Engineer: The target is a DUF2850 domain-containing protein from Vibrio bivalvicida: MLWIEVDAPDYNTDVLFLNERGVYRNERLISTRFLFDGTTVTIKTGQGNYVYQIAGSDNKPLLKRLEPSIPPKRFAKGS

The starting binder is a nanobody: QVQLQESGGGLVQPGGSLRLSCAASGDSSSLNLVGWYRQAPGHQRELVAVKARGIGQFYTESVKGRFTISRDNARKMVYLQMNSLKPEDTAVYYCNAIWIYTYGGDYDLYDYWGQGTQVTVSS

Folding the sequences together gives this model.
Amino acid sequence: MLWIEVDAPDYNTDVLFLNERGVYRNERLISTRFLFDGTTVTIKTGQGNYVYQIAGSDNKPLLKRLEPSIPPKRFAKGS
Amino acid sequence: QVQLQESGGGLVQPGGSLRLSCAASGDSSSLNLVGWYRQAPGHQRELVAVKARGIGQFYTESVKGRFTISRDNARKMVYLQMNSLKPEDTAVYYCNAIWIYTYGGDYDLYDYWGQGTQVTVSS
């Protein structure tokens, strides 16, 4: 599952990839564990939890970072 | 509209190398993500590599260390350098590009695909 950061400077745009092995940020495996409660994804890392809210519509879901809240990060779902 | 043209596929022996190219034309000045996918007969299309406009990138595990994606934004080109090729890399390879337009807390995503180029790795 591929997520592409939006509304970030071109030189600092992240890509997230989620699969059965875990969560990758820009090709680095940052966690082998994540929790989904229906609206919120929590990624457990050695540096603490990263929390995202799934927003938007079913056809155009948006991933919004809640923790850490600064800087704000948003991701569009890749096809 | 964006059009993608792949080239560079062919037949190669195991351990060999190929370089795939993808030329983007049309209104392609701000592609958010470019990438390569592949599909072998009887299998689903799978992600091989993607690259954002900056440093963001991802490789599927089976090609990491052997394949390198790059993009030349000035020439509107996307490349896949494929080294140490294996028979299991045999597939049709597709260039993909994504343009994302954000507005009012929402977005539109435009997804463009090439026609594919065959890569065959056999002795």
């Amino acid at each position: 599952m591929l997520w592409i950061e939006v509304d970030a400077p071109d030189y600092n745009t992240d890509v997230l990839f989620l699969n059965e092995r875990g969560v990758y940020r820009n090709e680095r495996l940052i966690s082998t564990r994540f929790l989904f409660d229906g609206t919120t994804v929590t990624i457990k890392t050695g540096q603490g939890n990263y929390v995202y809210q799934i927003a938007g519509s079913d056809n155009k879901p948006l991933l919004k970072r809640l923790e850490p809240s600064i800087p704000p990060k948003r991701f569009a779902k890749g096809s | 509209q964006v059009q993608l043209q792949e080239s560079g596929g062919g037949l190669v022996q195991p351990g060999g190398s190929l370089r795939l190219s993808c030329a983007a034309s049309g209104d392609s000045s701000s592609l958010n993500l470019v990438g390569w996918y592949r599909q072998a007969p009887g299998h689903q299309r799978e992600l091989v590599a993607v690259k954002a406009r900056g440093i963001g990138q991802f490789y599927t595990e089976s090609v990491k260390g052997r394949f390198t994606i790059s993009r030349d934004n000035a020439r509107k080109m996307v490349y896949l350098q494929m080294n140490s090729l294996k028979p299991e890399d045999t597939a049709v390879y597709y260039c993909n590009a994504i343009w994302i337009y954000t507005y009012g807390g929402d977005y539109d995503l435009y997804d463009y695909w090439g026609q594919g180029t065959q890569v065959t790795v056999s002795s």

How does it sit?

Analyst: The structures and every shift in binding are computed predictions, with no measurement to confirm them. Numbering runs sequentially along each chain, without an antibody scheme. The binder's CDR2 reaches the target's loop residues Asp10 and Glu27 and strand residues Leu2, Phe17 and Tyr24. CDR3 covers target Ile4, Val6, Leu62 and Ala76, with acidic side chains beside Lys60. CDR1 also touches Ile4, and the framework's Glu61 pairs with target Arg21. This design is the first template, meaning the best so far, against which each round's binder mutations are judged.

Engineer: Can Arg53 to Asp, Tyr107 to Trp and Leu109 to Gly be regarded as beneficial for engaging the target?

Analyst: No, they are predicted to be highly detrimental, and no reliable pose emerges. In CDR2, Arg53 forms a salt bridge with target Asp10, so aspartate probably brings repulsion. In CDR3, tryptophan may crowd Tyr107's place against target Lys60, Pro61, Leu62 and Ala76, while Leu109 only grazes the target. No single mutation can be blamed.

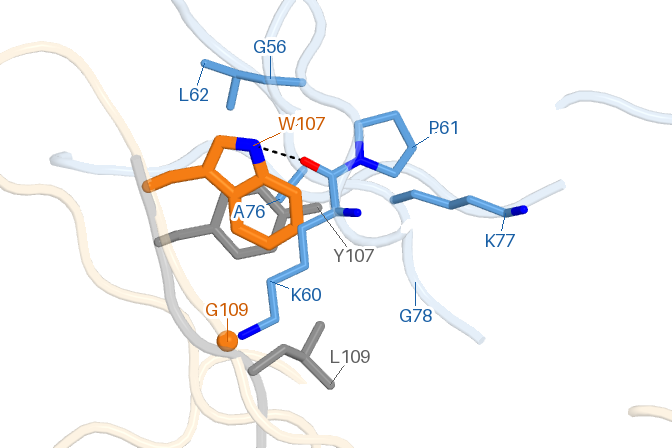
Tyr107 to Trp and Leu109 to Gly near target Lys60, Leu62 and Lys77, with old side chains gray, new ones orange and target residues blue. The close-ups each come from a single predicted structure, whose polar contacts are dashed; the discussion ignores those that don't recur across predictions.

Engineer: Hypothetically, would Asp111 to Glu make binding worse or better?

Analyst: Neither, by prediction, so the template stays. Both acids hydrogen-bond from CDR3 to the target's terminal Ser79, and the extra reach seems to add nothing.

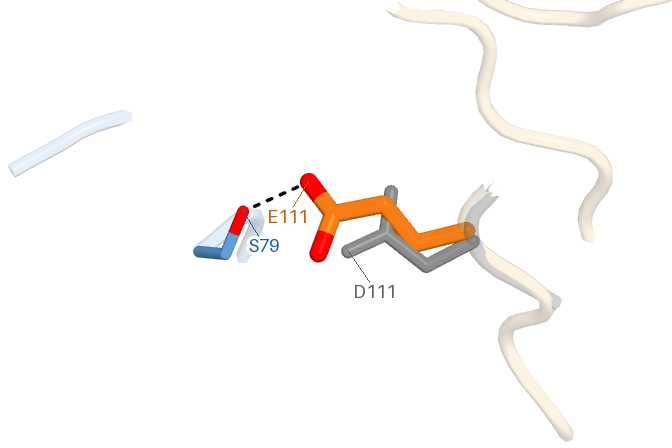
Asp111 to Glu beside target Ser79.

Engineer: Does Tyr107 to Phe leave binding intact?

Analyst: Yes, and it improves predicted binding, giving a new template. Tyrosine's hydrogen bonds to the backbone of target Pro61 and Lys77 go, but the ring keeps Lys60, Leu62 and Ala76 and adds Val6, while the backbone bond to Lys60 survives. This largely nonpolar patch apparently needs no hydroxyl. Elsewhere, the binder's Arg53 trades its salt bridge for hydrogen bonds to target Thr13, so the gain may not be wholly local.

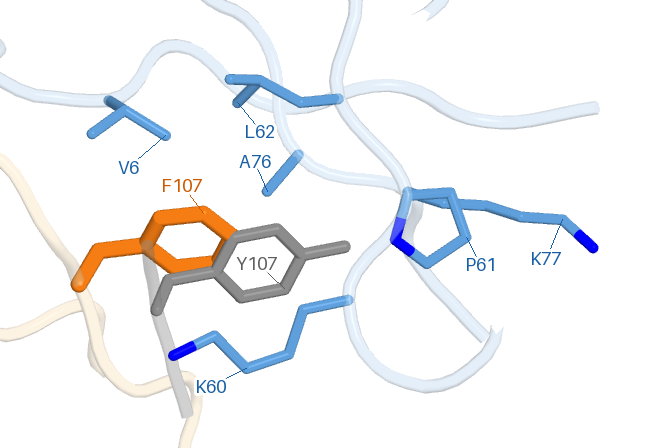
Tyr107 to Phe among target Val6, Lys60, Pro61, Leu62 and Ala76.

Engineer: What's the binding outcome of Gly54 to Ser, Thr102 to His and Asp106 to Glu?

Analyst: A predicted reduction, and the template stands. In CDR2, Ser54 touches target Tyr11 but lacks glycine's backbone bond to it. In CDR3, His102 swaps contact with target Asp7 for a bond to Val6's backbone, and Glu106 loses aspartate's salt bridge with Lys60. Keeping a charge may not suffice when its reach changes.

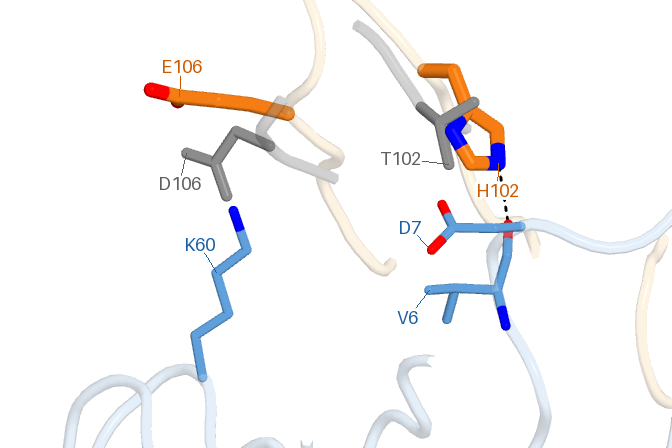
Thr102 to His and Asp106 to Glu near target Val6, Asp7 and Lys60.

Engineer: Can Arg53 to Trp, Gly56 to Arg and Thr102 to Tyr be considered beneficial?

Analyst: No, the modelled loss is large. Arg56 in CDR2 gains a salt bridge with target Asp14 and a bond to Asn12, and Tyr102 bonds to Asp7's backbone. But Trp53 loses the bonds to target Thr13, and the binder's Gly54 and Ile55 lose their backbone bonds. Bulky residues may unseat CDR2 despite the new contacts.

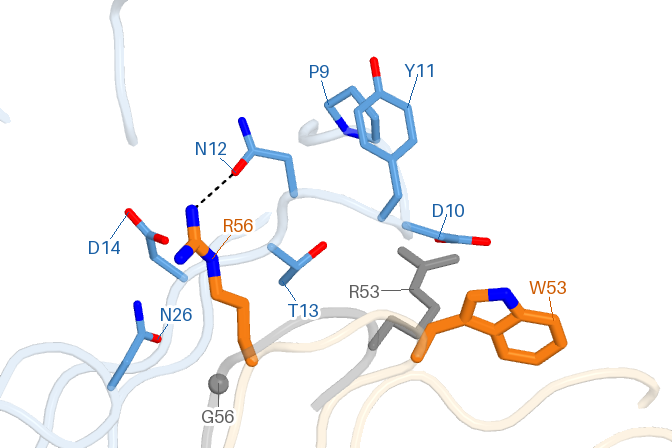
Gly56 to Arg and Arg53 to Trp near target Asp10, Asn12, Thr13 and Asp14.

Engineer: Would Tyr59 to Phe make this binder worse or better?

Analyst: Neither, in the prediction, and it is not kept. This CDR2 ring stops resting steadily on target Glu27, which suggests that neither the contact nor the hydroxyl contributes much.

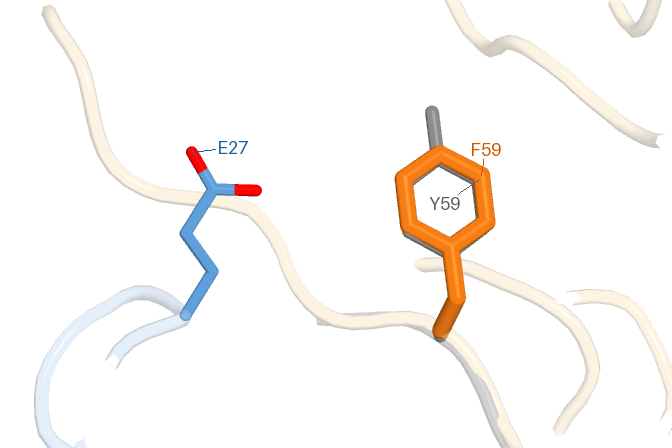
Tyr59 to Phe beside target Glu27.

Engineer: Does binding survive Gly105 to Tyr?

Analyst: Yes, predicted binding is essentially untouched, and so is the template. This CDR3 position bonds to target Arg74 through its backbone, which either residue can supply.

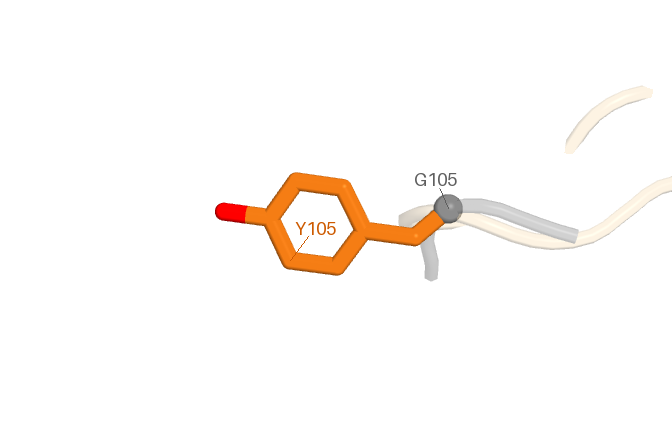
Gly105 to Tyr, with no target residue close enough to be drawn.

Engineer: What comes of Gln57 to Asn, Phe58 to Lys and Ile100 to Tyr?

Analyst: A steep predicted reduction, with no dependable pose. In CDR2, the shorter asparagine may miss Gln57's side-chain bond to target Glu27, and lysine brings charge where Phe58 meets target Phe17 and Tyr24. In CDR3, tyrosine may be too bulky for Ile100's place on target Ile4 and Val6. Any of these could be responsible.

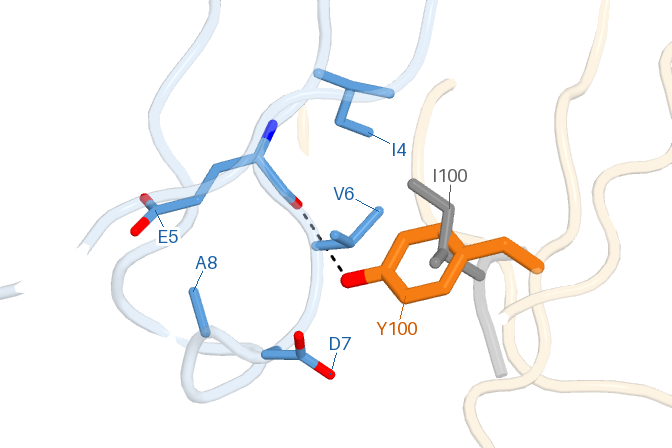
Ile100 to Tyr near target Ile4, Val6 and Ala8.

Engineer: Can Asn32 to Thr, Gly56 to Asn and Phe107 to Tyr be counted as beneficial?

Analyst: No, together they are inconsequential for predicted binding, and none is adopted. Thr32 in CDR1 sits closer to target Thr13. Asn56 hydrogen-bonds to target Asn12, Asp14, Asn26 and the Thr13 backbone, where glycine hardly reaches. Tyr107 regains its bond to the backbone of target Pro61. Since phenylalanine did better there alone, gains and losses may be cancelling.

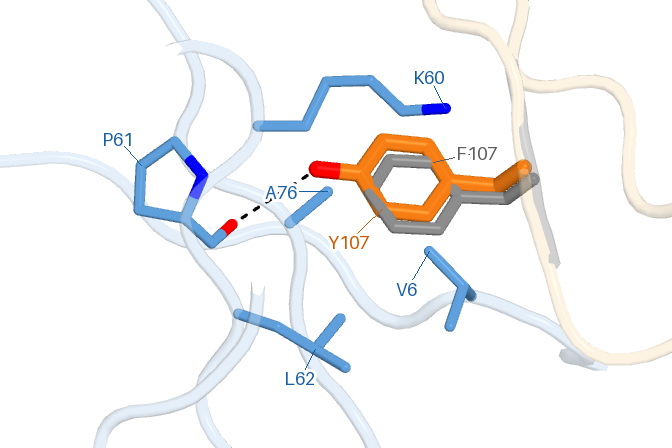
Phe107 to Tyr among target Val6, Lys60, Pro61, Leu62 and Ala76.

Engineer: Would Val50 to Ile, Arg53 to Tyr and Ile55 to Leu make binding worse or better?

Analyst: Far worse, the prediction says, and the complex cannot be placed with confidence. In the template's CDR2, Val50 touches target Leu2, Ile55 bonds through its backbone to Asn12, and Arg53 engages Asp10 and Thr13. Losing arginine beside an acidic loop is the most drastic change, though it is not isolated.

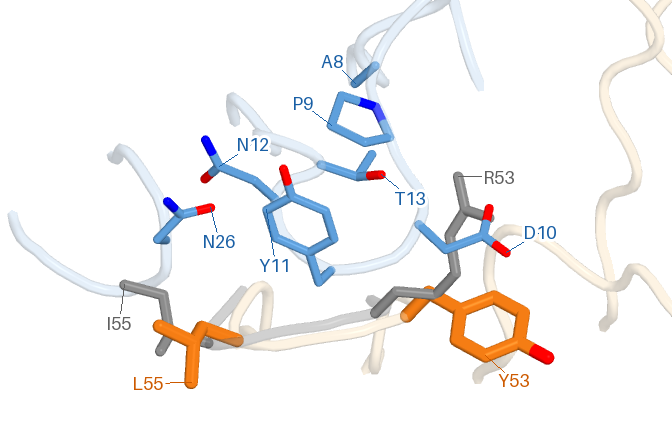
Arg53 to Tyr and Ile55 to Leu near target Asp10, Asn12 and Thr13.

Engineer: Does Phe58 to Val leave binding intact?

Analyst: Yes, computed binding is about the same, so the template holds. Valine keeps target Phe17 but loses Tyr24, which instead hydrogen-bonds to the binder's Glu61. A smaller nonpolar side chain seems enough here.

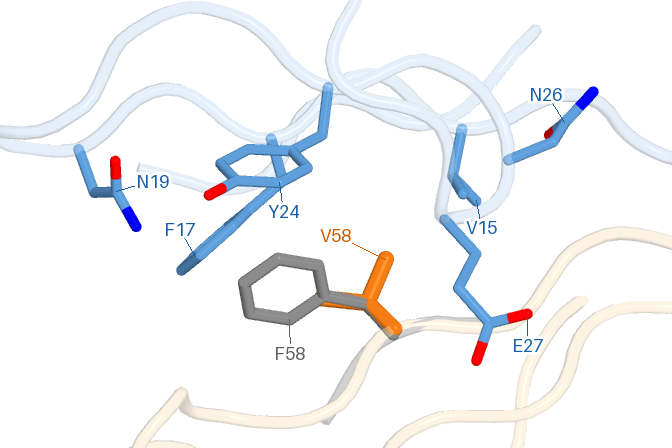
Phe58 to Val beside target Phe17 and Tyr24.

Engineer: What's the outcome of Gly54 to Tyr, Phe58 to Ile and Ile100 to Arg?

Analyst: A large predicted reduction, without a trustworthy pose. Since valine is tolerated at 58, isoleucine is the least likely cause. Arg100 would bring charge to the target's nonpolar Ile4 and Val6, and Tyr54 adds bulk where glycine's backbone bonds to target Tyr11.

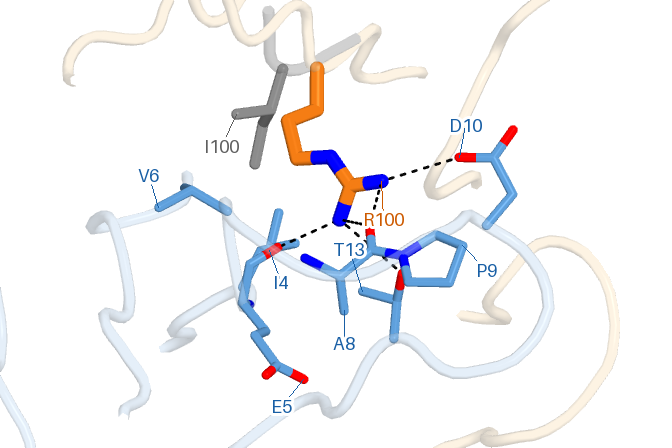
Ile100 to Arg near target Ile4, Val6 and Asp10.

Engineer: Can Ile55 to Val, Asp106 to Lys and Leu109 to Phe be regarded as beneficial?

Analyst: No, they are expected to be very detrimental, and the pose is uncertain. Lys106 would replace the salt bridge to target Lys60 with like charges, a plausible cause. Valine could still make Ile55's backbone bond to target Asn12, but Phe109 adds bulk where leucine just brushes Ala76 and Lys77.

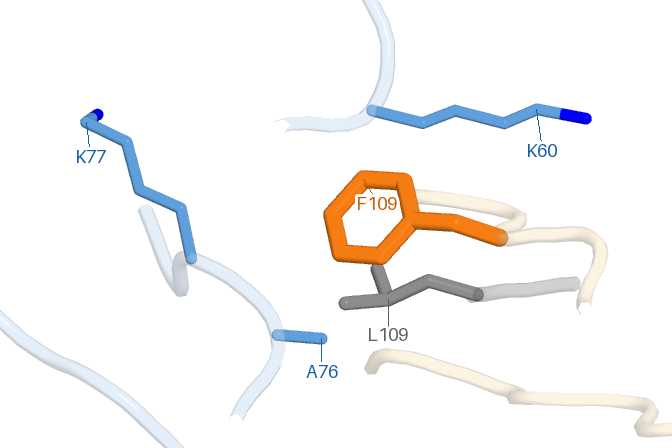
Leu109 to Phe near target Lys60, Ala76 and Lys77.

Engineer: Would Asn32 to Leu, Gly105 to Tyr and Asp111 to Thr make things worse or better?

Analyst: Better, as modelled, and all enter the template. Asn32 hardly meets target Thr13, whereas Leu32 settles on Ile4, although the binder's Ile98 and Ile100 leave it. Tyr105 keeps the backbone bond to target Arg74, and Thr111 skims Ser79, where aspartate now has no steady contact. Tyr105 was neutral alone, so leucine's nonpolar fit is a plausible but unproven source of the gain.

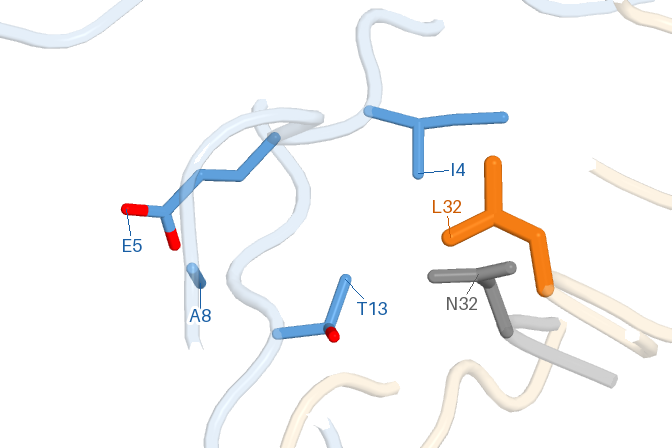
Asn32 to Leu near target Ile4 and Thr13.

Engineer: Do Ile55 to Gly, Gly56 to Asn and Tyr59 to Phe leave binding intact?

Analyst: Yes, and predicted binding improves, so they join the template. Gly55 gives up contact with target Asn12, while Asn56 bonds to Asn12, Asp14 and the Thr13 backbone and lies against Asn26. Phe59 stays on target Glu27. An amide that both donates and accepts hydrogen bonds suits this polar patch, and glycine may let the loop adjust, but their contributions cannot be separated.

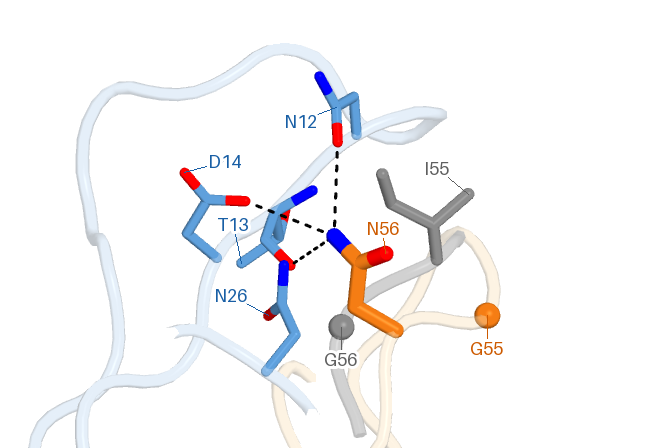
Gly56 to Asn and Ile55 to Gly near target Asn12, Thr13, Asp14 and Asn26.

Engineer: What's the binding outcome of Asn56 to Tyr, Phe107 to Tyr and Asp108 to Tyr?

Analyst: A sharp predicted drop, so none is kept. Tyr56 touches target Asp14 and Asn26 but loses asparagine's hydrogen bonds, which may explain much of it. Tyr107 bonds to target Pro61's backbone but leaves Arg74. Position 108 in CDR3 only grazes target Lys60 either way, though a negative charge near it disappears.

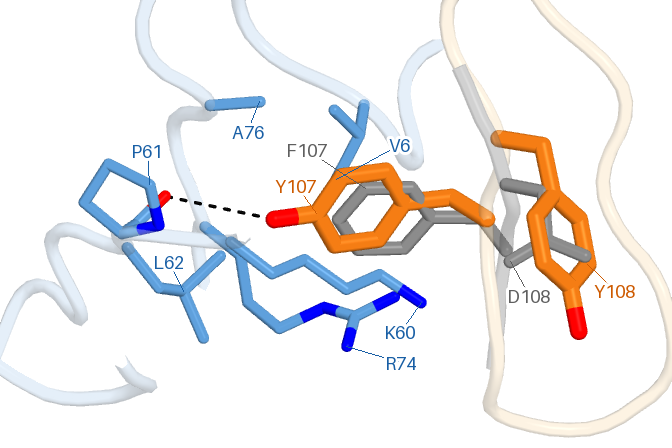
Phe107 to Tyr and Asp108 to Tyr near target Lys60, Pro61 and Arg74.

Engineer: Can Phe58 to Arg be regarded as beneficial?

Analyst: No, it is predicted to be strongly detrimental, and the template stays. Arginine touches the same target residues, Phe17, Tyr24 and Asn26, but the binder's Glu61 loses its salt bridge with target Arg21. Given valine's tolerance earlier, charge on this aromatic patch is a likelier problem than loss of the ring.

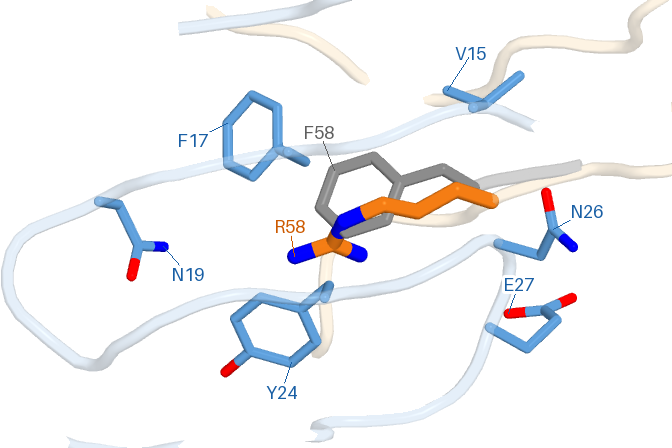
Phe58 to Arg beside target Phe17, Tyr24 and Asn26.

Engineer: Which design is best overall?

Analyst: The template carrying Asn32 to Leu, Ile55 to Gly, Gly56 to Asn, Tyr59 to Phe, Gly105 to Tyr, Tyr107 to Phe and Asp111 to Thr. Its modelled interface is confident, and it is predicted to bind far better than the start.

Its sequence is: QVQLQESGGGLVQPGGSLRLSCAASGDSSSLLLVGWYRQAPGHQRELVAVKARGGNQFFTESVKGRFTISRDNARKMVYLQMNSLKPEDTAVYYCNAIWIYTYGYDFDLYTYWGQGTQVTVSS

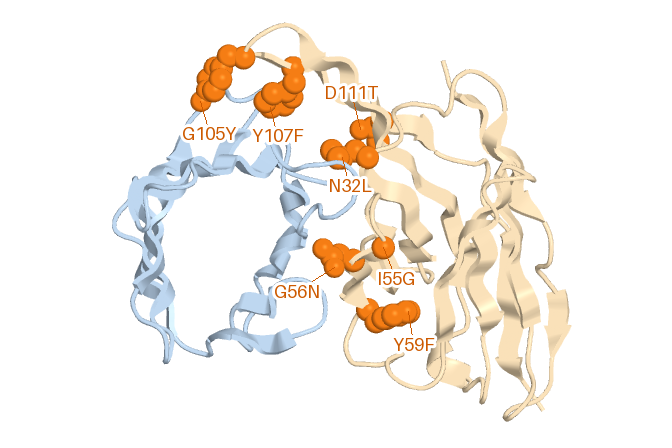
The whole final complex, with the target pale blue, the binder pale orange and side chains that differ from the start as orange spheres.

Engineer: So what does this target want from a binder?

Analyst: The predictions favor nonpolar side chains on its hydrophobic patches: Phe107 against target Val6, Leu62 and Ala76, Leu32 on Ile4, Ile100 on Val6, and phenylalanine or valine at 58 on Phe17. For its polar loops they favor Arg53 at target Asp10, a compact Gly54, Asn56 among Asn12, Thr13 and Asp14, Gln57 at Glu27, and Asp106 at Lys60. Binder positions 59, 105 and 111 look more forgiving.

They disfavor positive charge at binder position 58 most directly. On the weaker evidence of combined mutations, they also disfavor replacing Arg53 or Asp106, bulk at 54 or 56, and large polar or charged side chains at 100.